Target, a ferritin-like domain-containing protein: MSNKNEIIKSLQFLVTNLSQAADLHAMQSRIFASQGFSKLAEKYKEHAAEEREFVVKFMDRILDLGGELKLESKEGDKVYKDAVEFIKADFEVSKNGLCEVATFVENAKADYIRMIC

Starting binder, a nanobody (VHH): QVKLEESGGGSVQAGGSLRLSCAASGHISSLNLMGWFRQVPGKEREGVARIFKGRSFKWYADSVRDRFTISQDNAKNTVYLQMNSLKLEDTAIYYCTLLILDAGGSLTIEEVWGQGTQVTVSS

Computed backbone of the complex, before any changes:
Amino acid sequence: MSNKNEIIKSLQFLVTNLSQAADLHAMQSRIFASQGFSKLAEKYKEHAAEEREFVVKFMDRILDLGGELKLESKEGDKVYKDAVEFIKADFEVSKNGLCEVATFVENAKADYIRMIC
Amino acid sequence: QVKLEESGGGSVQAGGSLRLSCAASGHISSLNLMGWFRQVPGKEREGVARIFKGRSFKWYADSVRDRFTISQDNAKNTVYLQMNSLKLEDTAIYYCTLLILDAGGSLTIEEVWGQGTQVTVSS
């Protein structure tokens, strides 16, 4: 039998972390756009929107389970100027996302992304 | 259909190290949370560490922070728990857990537990 309280804690953990990830990805999207990586910028704009949609679903599920929503602080993640450095740093967090955007990366470092996909 | 296989438990002297592994098999959505719980006989299960495999967000119980490290091998759907500086109070049955999230419509949640592996720390 599922432990309702532990499911609520897990969902809150995701709400807290994905909310910041969405903000990070929105920021990275604007940085990439300013650098001329328009396809990469669009992909991370879509990532941020998707993450925010998941956050809403997680919050609704917490409430359905009788839990309370919490606004938690979290130390901010680093924002990167270099596209490949960001993708490498984000790799352990969103490998599937990296593979999904591999076709939008048009620079000489695309081989690294292809290798891990 | 999803199954979890734990390994790496055993006996060790206080101050020693063990590494637990948990491999997941079956169809698993990209949104999932893997982790470890432990249970001392006669007490409730308590969370030890969690990782959100899609994003590598990591959580640790205060009692194990700085001594335990959770990590993942995305290619193999496997998570590891490196347990260093083990103490007598770390003696417990350790369970791998997987929370599978499907957000295609209303959020659905599937919770999977491993069979557990004994960790015994002696002085």

The site was a largely helical surface of the target, with hydrophobic residues such as Phe13, Leu14, Leu18, Phe54 and Phe58 flanked by charged ones. All three CDRs reached it. Numbering is sequential along each chain, not by an antibody scheme. Every structure and binding change here was predicted by computation; none was observed experimentally.

## Variant 1: R50K

The binder's Arg50, in CDR2, formed a salt bridge with target Glu6 and a hydrogen bond to Ser10. The R50K variant was predicted to gain affinity and became the parent. Lysine kept the hydrogen bond but lost the salt bridge, so the contacts did not explain the gain.

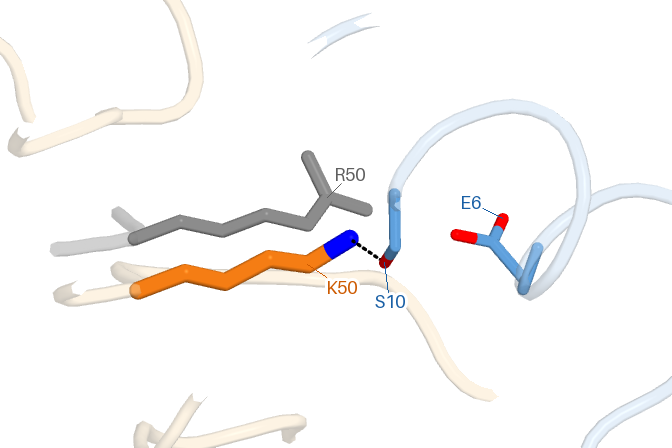
R50K beside target Glu6 and Ser10, with the old side chain gray, the new one orange and target residues blue. Dashes in these pictures mark polar contacts in a single prediction; the text follows the consensus of the predictions, so the two can differ.

## Variant 2: L101E

L101E replaced a CDR3 leucine that rested against target Phe58. Compared with the parent, the variant showed a computed loss of affinity and was dropped. Glutamate found no stable partner, the pose shifted, and binder Ala103 and Leu107 lost backbone hydrogen bonds. A charge probably suited this hydrophobic patch poorly.

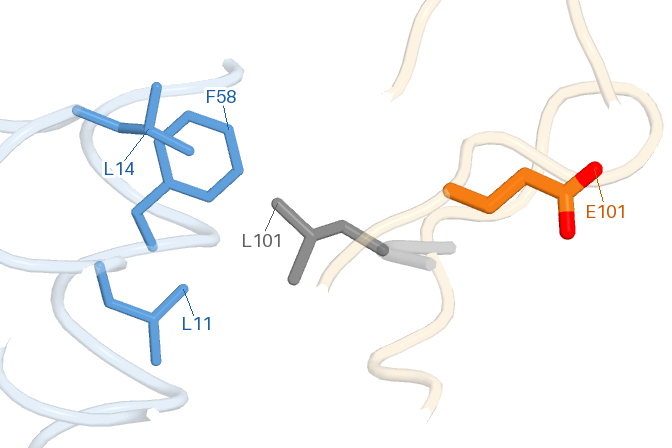
L101E with target Leu11, Leu14 and Phe58.

## Variant 3: L31F

L31F enlarged a CDR1 residue that lay against target Phe54. The edit was expected to leave the complex about as strong as before, and the parent stayed. The ring also reached target Phe58, apparently without net benefit.

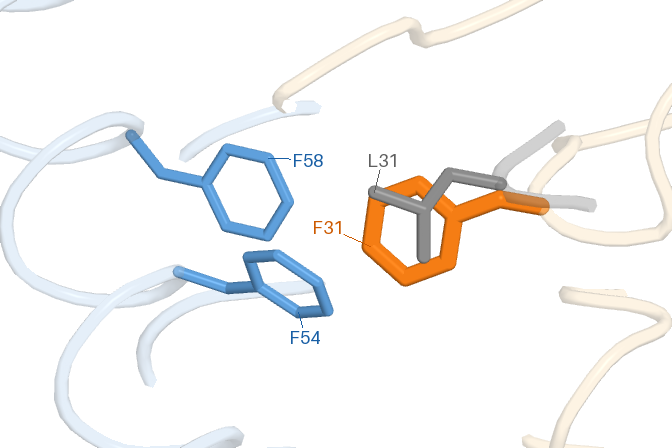
L31F with target Phe54 and Phe58.

## Variant 4: F57Q and G105D

Binder Phe57, in CDR2, covered target Phe13, Asn17 and Leu18, while the backbone of CDR3's Gly105 hydrogen-bonded to target Lys57. Following F57Q and G105D, the modelled complex showed impaired binding, and neither was kept. The pose moved, glutamine touched only target Asn17, and aspartate made no lasting contact. Lost aromatic packing was a plausible cause, though either edit could have contributed.

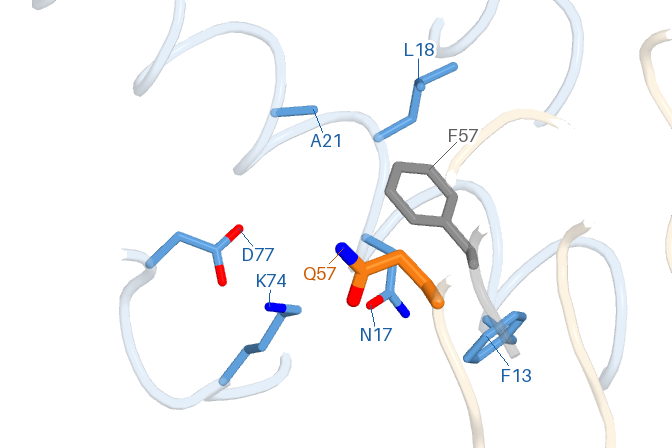
F57Q with target Phe13, Asn17, Leu18 and Ala21.

## Variant 5: G54E and A103V

Binder Gly54, in CDR2, grazed target Val93; CDR3's Ala103 touched target Phe54 and made a backbone hydrogen bond to target Lys57. With G54E and A103V, the predicted verdict was improvement, and both were carried forward. Valine kept that bond and packed against target Phe54, Lys57 and Phe58, while glutamate remained peripheral. Binder Arg55 gained a hydrogen bond to target His25. Fuller packing may have helped, but this variant could not apportion credit.

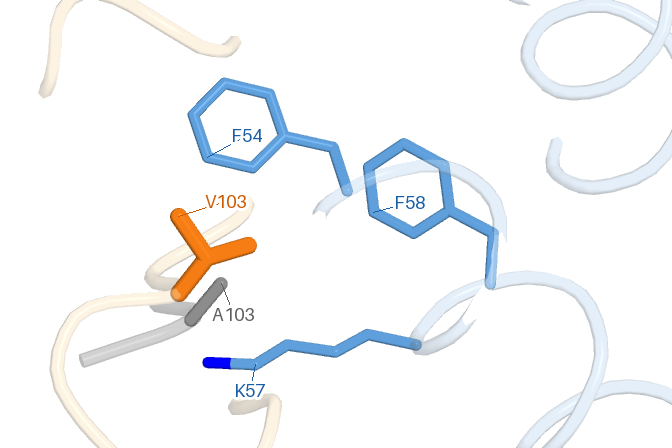
A103V with target Phe54, Lys57 and Phe58.

## Variant 6: R55T

R55T replaced the CDR2 arginine that bonded to target His25 and formed a salt bridge with Glu51. In the model, this left the binder far worse at binding, and it was discarded. No reliable pose emerged. Short, neutral threonine presumably could not replace a long cation reaching toward an acid.

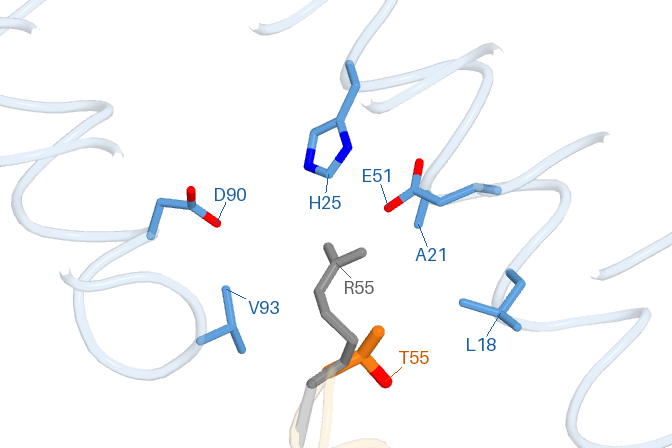
R55T laid onto the parent's pose, with target His25, Glu51 and Asp90.

## Variant 7: K50Y and F57S

Binder Lys50 hydrogen-bonded to target Ser10, and binder Phe57 lay across target Phe13, Asn17 and Leu18. The variant with K50Y and F57S suffered a large predicted loss of affinity and was dropped. It could not be placed with confidence. Removing the ring may again have hurt, but tyrosine's share was unknown.

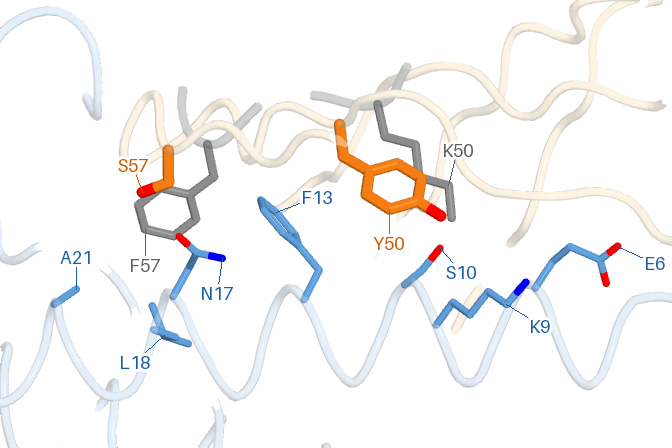
F57S and K50Y with target Glu6, Ser10, Phe13, Asn17 and Leu18.

## Variant 8: W59D and L107I

Binder Trp59, in CDR2, touched target Phe13. CDR3's Leu107 met target Lys57, Phe58 and Arg61, with a backbone hydrogen bond to the last. Against the parent, the binder carrying W59D and L107I showed lower computed affinity and was set aside. Both replacements kept their packing partners, but binder residues 105 and 107 lost their backbone bonds to the target. Branching might have disturbed CDR3, or aspartate might have covered target Phe13 poorly.

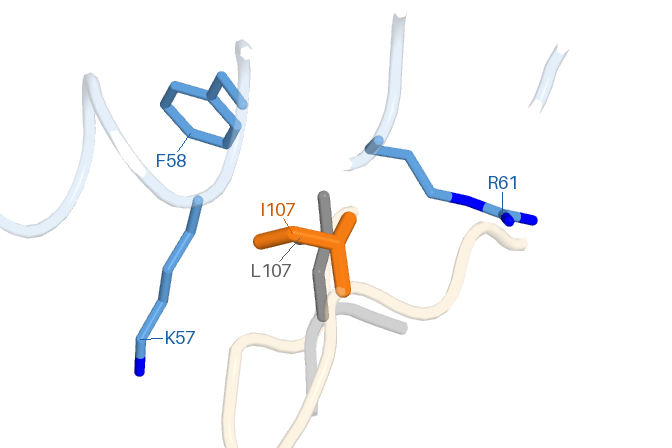
L107I with target Lys57, Phe58 and Arg61.

## Variant 9: S30R

S30R changed a CDR1 serine with no stable target contact. It was expected to strengthen the complex and entered the parent. Arginine made no stable contact either, but binder Phe52 gained packing against target Leu18, and binder Arg55 a salt bridge with target Asp90. The benefit was probably indirect.

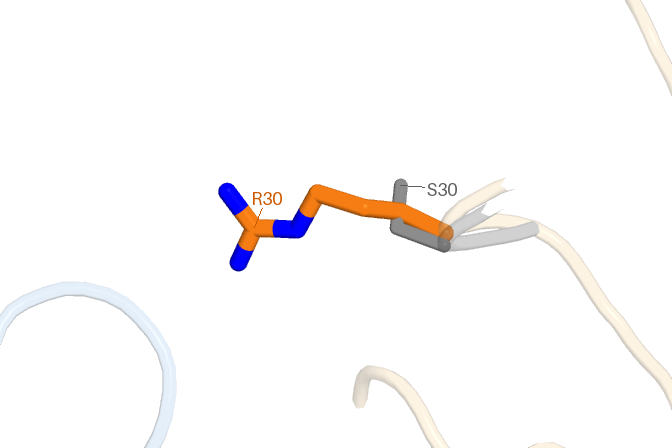
S30R, with no target residue near enough to be drawn.

## Variant 10: L33K and L101G

Binder Leu33, in CDR1, sat against target Ser10, Phe13 and Leu14, and binder Leu101 against target Phe58. Following L33K and L101G, predicted binding was severely impaired, and both were rejected. The model found no dependable pose. Adding a charge and removing a side chain could each have disrupted the hydrophobic center.

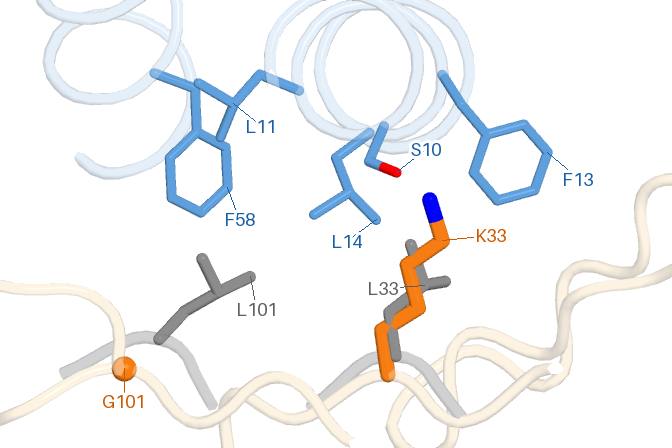
L33K and L101G laid onto the parent's pose, with target Ser10, Phe13, Leu14 and Phe58.

## Variant 11: L33R

L33R alone replaced the leucine contacting target Ser10, Phe13 and Leu14. The computed verdict was a large impairment, so the parent stood. Again no credible pose formed. This single edit sufficed, suggesting that the patch could not accommodate a long, charged side chain.

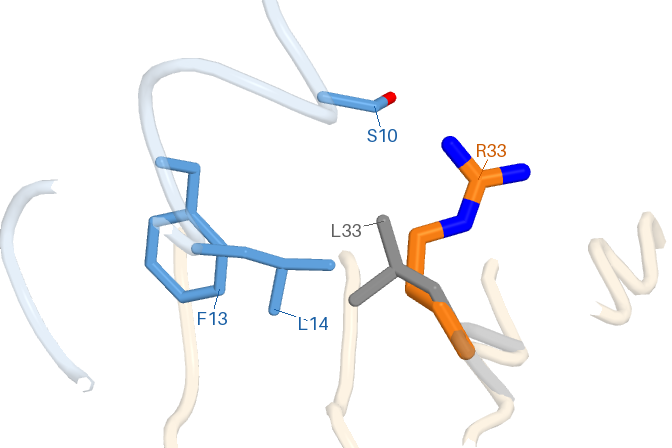
L33R laid onto the parent's pose, with target Ser10, Phe13 and Leu14.

## Variant 12: R55K

R55K altered the binder arginine that now bridged target Glu51 and Asp90. In the model, the binder appeared about as good at binding as before, and the parent was retained. Lysine kept only the bridge to target Glu51 but packed against that residue and Leu18. Given threonine's result, a long cation seemed to be what mattered.

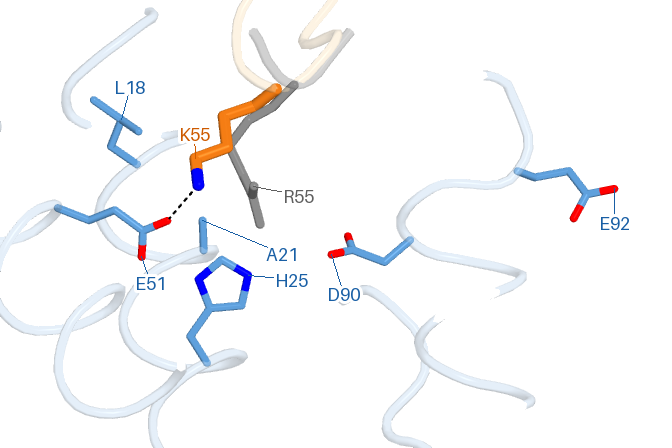
R55K with target Leu18, Glu51 and Asp90.

## Variant 13: L31F

L31F was tried on the current parent, whose Leu31 still touched target Phe54. The variant lost predicted affinity and was dropped. The ring now contacted target Leu18 as well as Phe54, while binder Phe52 lost its contact with that leucine. Competition between the rings might explain why a previously neutral edit became costly.

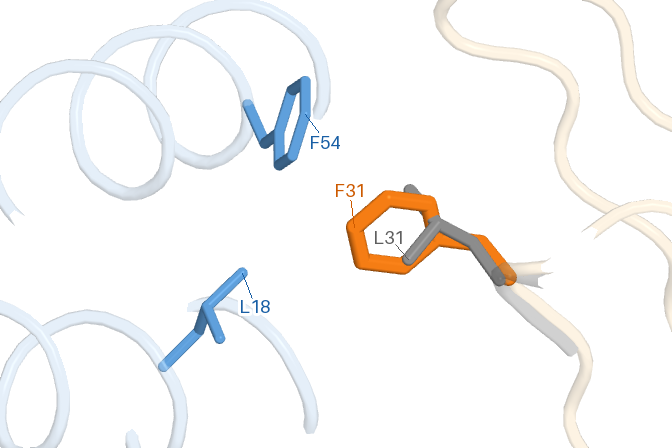
L31F with target Leu18 and Phe54.

## Variant 14: L31Y and K50Y

Binder Leu31 met target Phe54, and binder Lys50 bonded to target Ser10. Relative to the parent, the binder with L31Y and K50Y showed reduced computed affinity and was not kept. Binder Tyr31 maintained the packing, but Tyr50 had no stable partner, and framework Trp113 lost contact with target Ser2. The missing hydrogen bond or the added bulk could have been responsible.

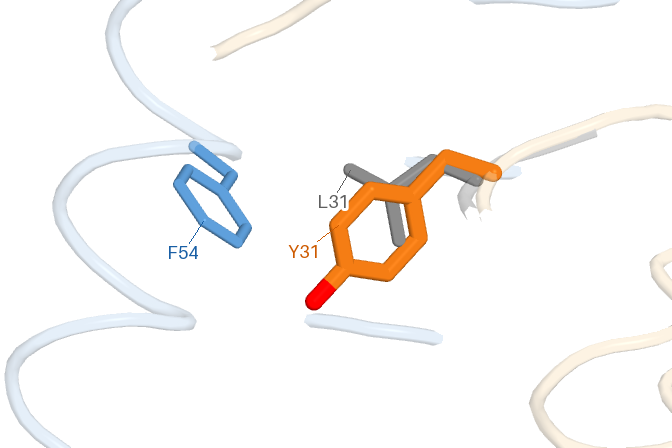
L31Y with target Phe54.

## Variant 15: L33T and L99F

Binder Leu33 packed against target Ser10, Phe13 and Leu14, whereas CDR3's Leu99 only brushed target Ser10. Together, L33T and L99F were expected to weaken the complex, and they were discarded. Phenylalanine reached target Ile7 and Ser10, but threonine scarcely met Leu14, and binder Arg55 lost its bridge to target Glu51. The new packing apparently did not offset these losses.

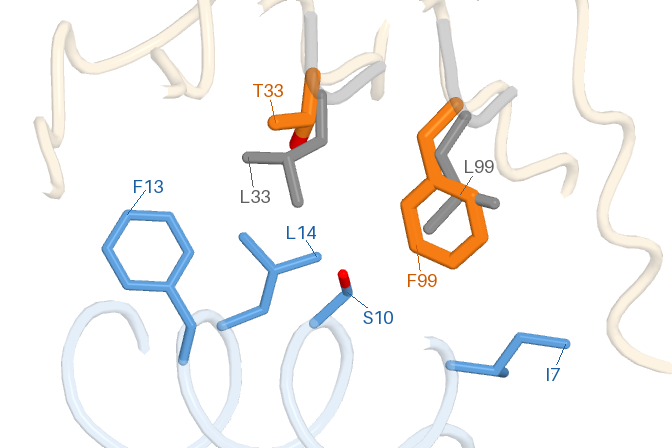
L33T and L99F with target Ile7, Ser10, Phe13 and Leu14.

## Variant 16: F52V

F52V shrank a CDR2 residue covering target Leu14 and Leu18. After this edit, the modelled complex bound less well, and the parent stayed. Valine touched target Phe13 instead, and binder Arg55 lost its bridge to target Asp90. Valine was probably too small to span the two leucines.

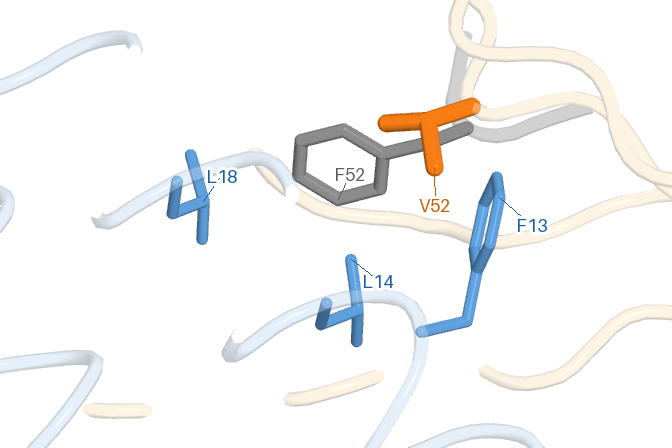
F52V with target Phe13, Leu14 and Leu18.

## Variant 17: E54G

E54G restored the binder's original glycine in place of a glutamate that just grazed target Glu92. The predicted verdict was impairment, so glutamate stayed. Glycine gained a backbone hydrogen bond to target Ser94, and the contacts did not explain the loss. Glutamate may have helped through loop shape, and perhaps contributed to the gain in variant 5.

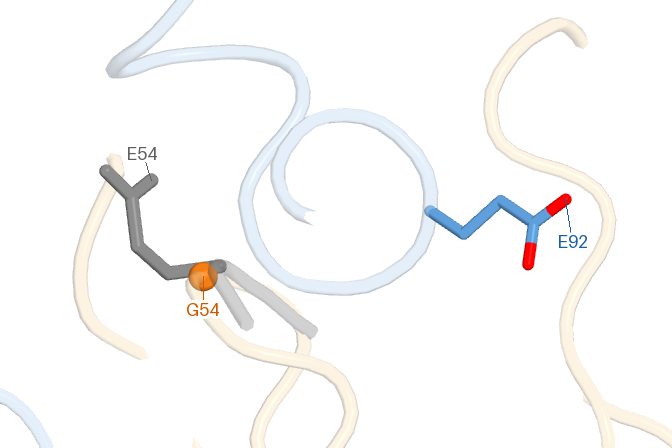
E54G with target Glu92.

## Variant 18: F57G and E111L

Binder Phe57 covered target Phe13, Asn17 and Leu18; CDR3's Glu111 touched target Met1 and Ser2 and hydrogen-bonded to the serine's side chain and backbone. In the model, F57G and E111L left the binder much worse at binding, and neither was kept. Glycine made only glancing contact, and leucine met target Asn3 instead. Binder Trp113 left the target's N-terminus, and binder Arg55 lost its bridge to target Glu51. Losses at both ends of the interface probably added up.

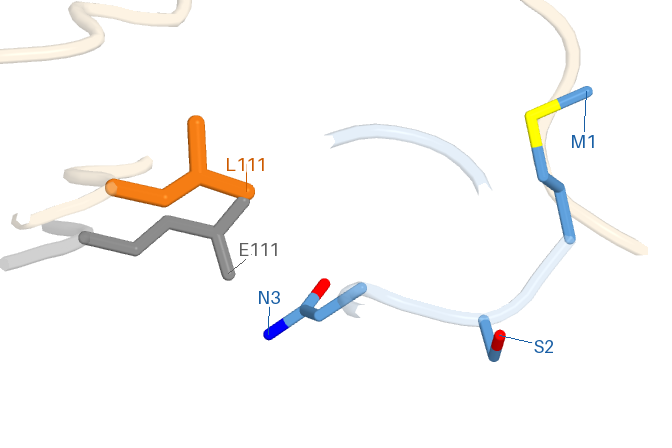
E111L with target Met1, Ser2 and Asn3.

## The final design and what the target favors

The best design came from variant 9 and carried S30R, R50K, G54E and A103V. It was predicted to bind far better than the start, with moderate confidence in the interface.

Final sequence: QVKLEESGGGSVQAGGSLRLSCAASGHISRLNLMGWFRQVPGKEREGVAKIFKERSFKWYADSVRDRFTISQDNAKNTVYLQMNSLKLEDTAIYYCTLLILDVGGSLTIEEVWGQGTQVTVSS

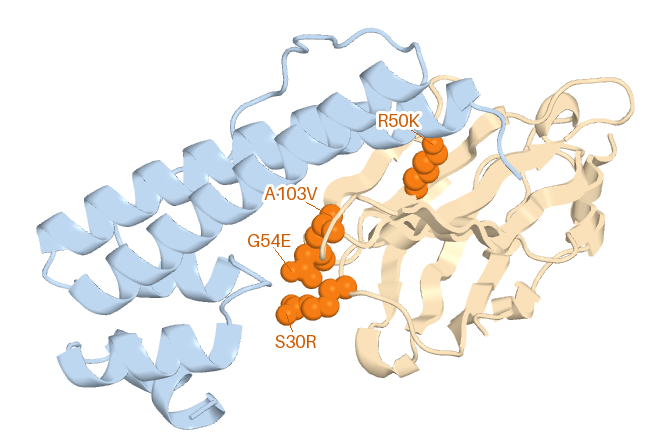
The final complex, with the target pale blue, the binder pale orange and side chains differing from the start as orange spheres.

The predictions favored a hydrophobic center. Binder Leu33, Phe52, Phe57 and Trp59 covered the target's Phe13, Leu14 and Leu18, while binder Leu31, Leu101, Val103 and Leu107 covered its Phe54 and Phe58. Backbone hydrogen bonds tied CDR3 to target Lys57 and Arg61. The evidence for binder positions 57, 59, 103 and 107 came only from paired edits.

Around that center, the model preferred a long cation at binder position 55 facing target Glu51, and lysine at binder position 50 beside target Ser10. It also favored binder Arg30 and Glu54 despite little direct contact. Binder Glu111 and Trp113 held the target's N-terminus, though neither was tested alone.

The edits to avoid, by these predictions, were charges at binder positions 33 and 101, smaller side chains at 52 and probably 57, a short neutral residue at 55, and aromatic bulk at 31.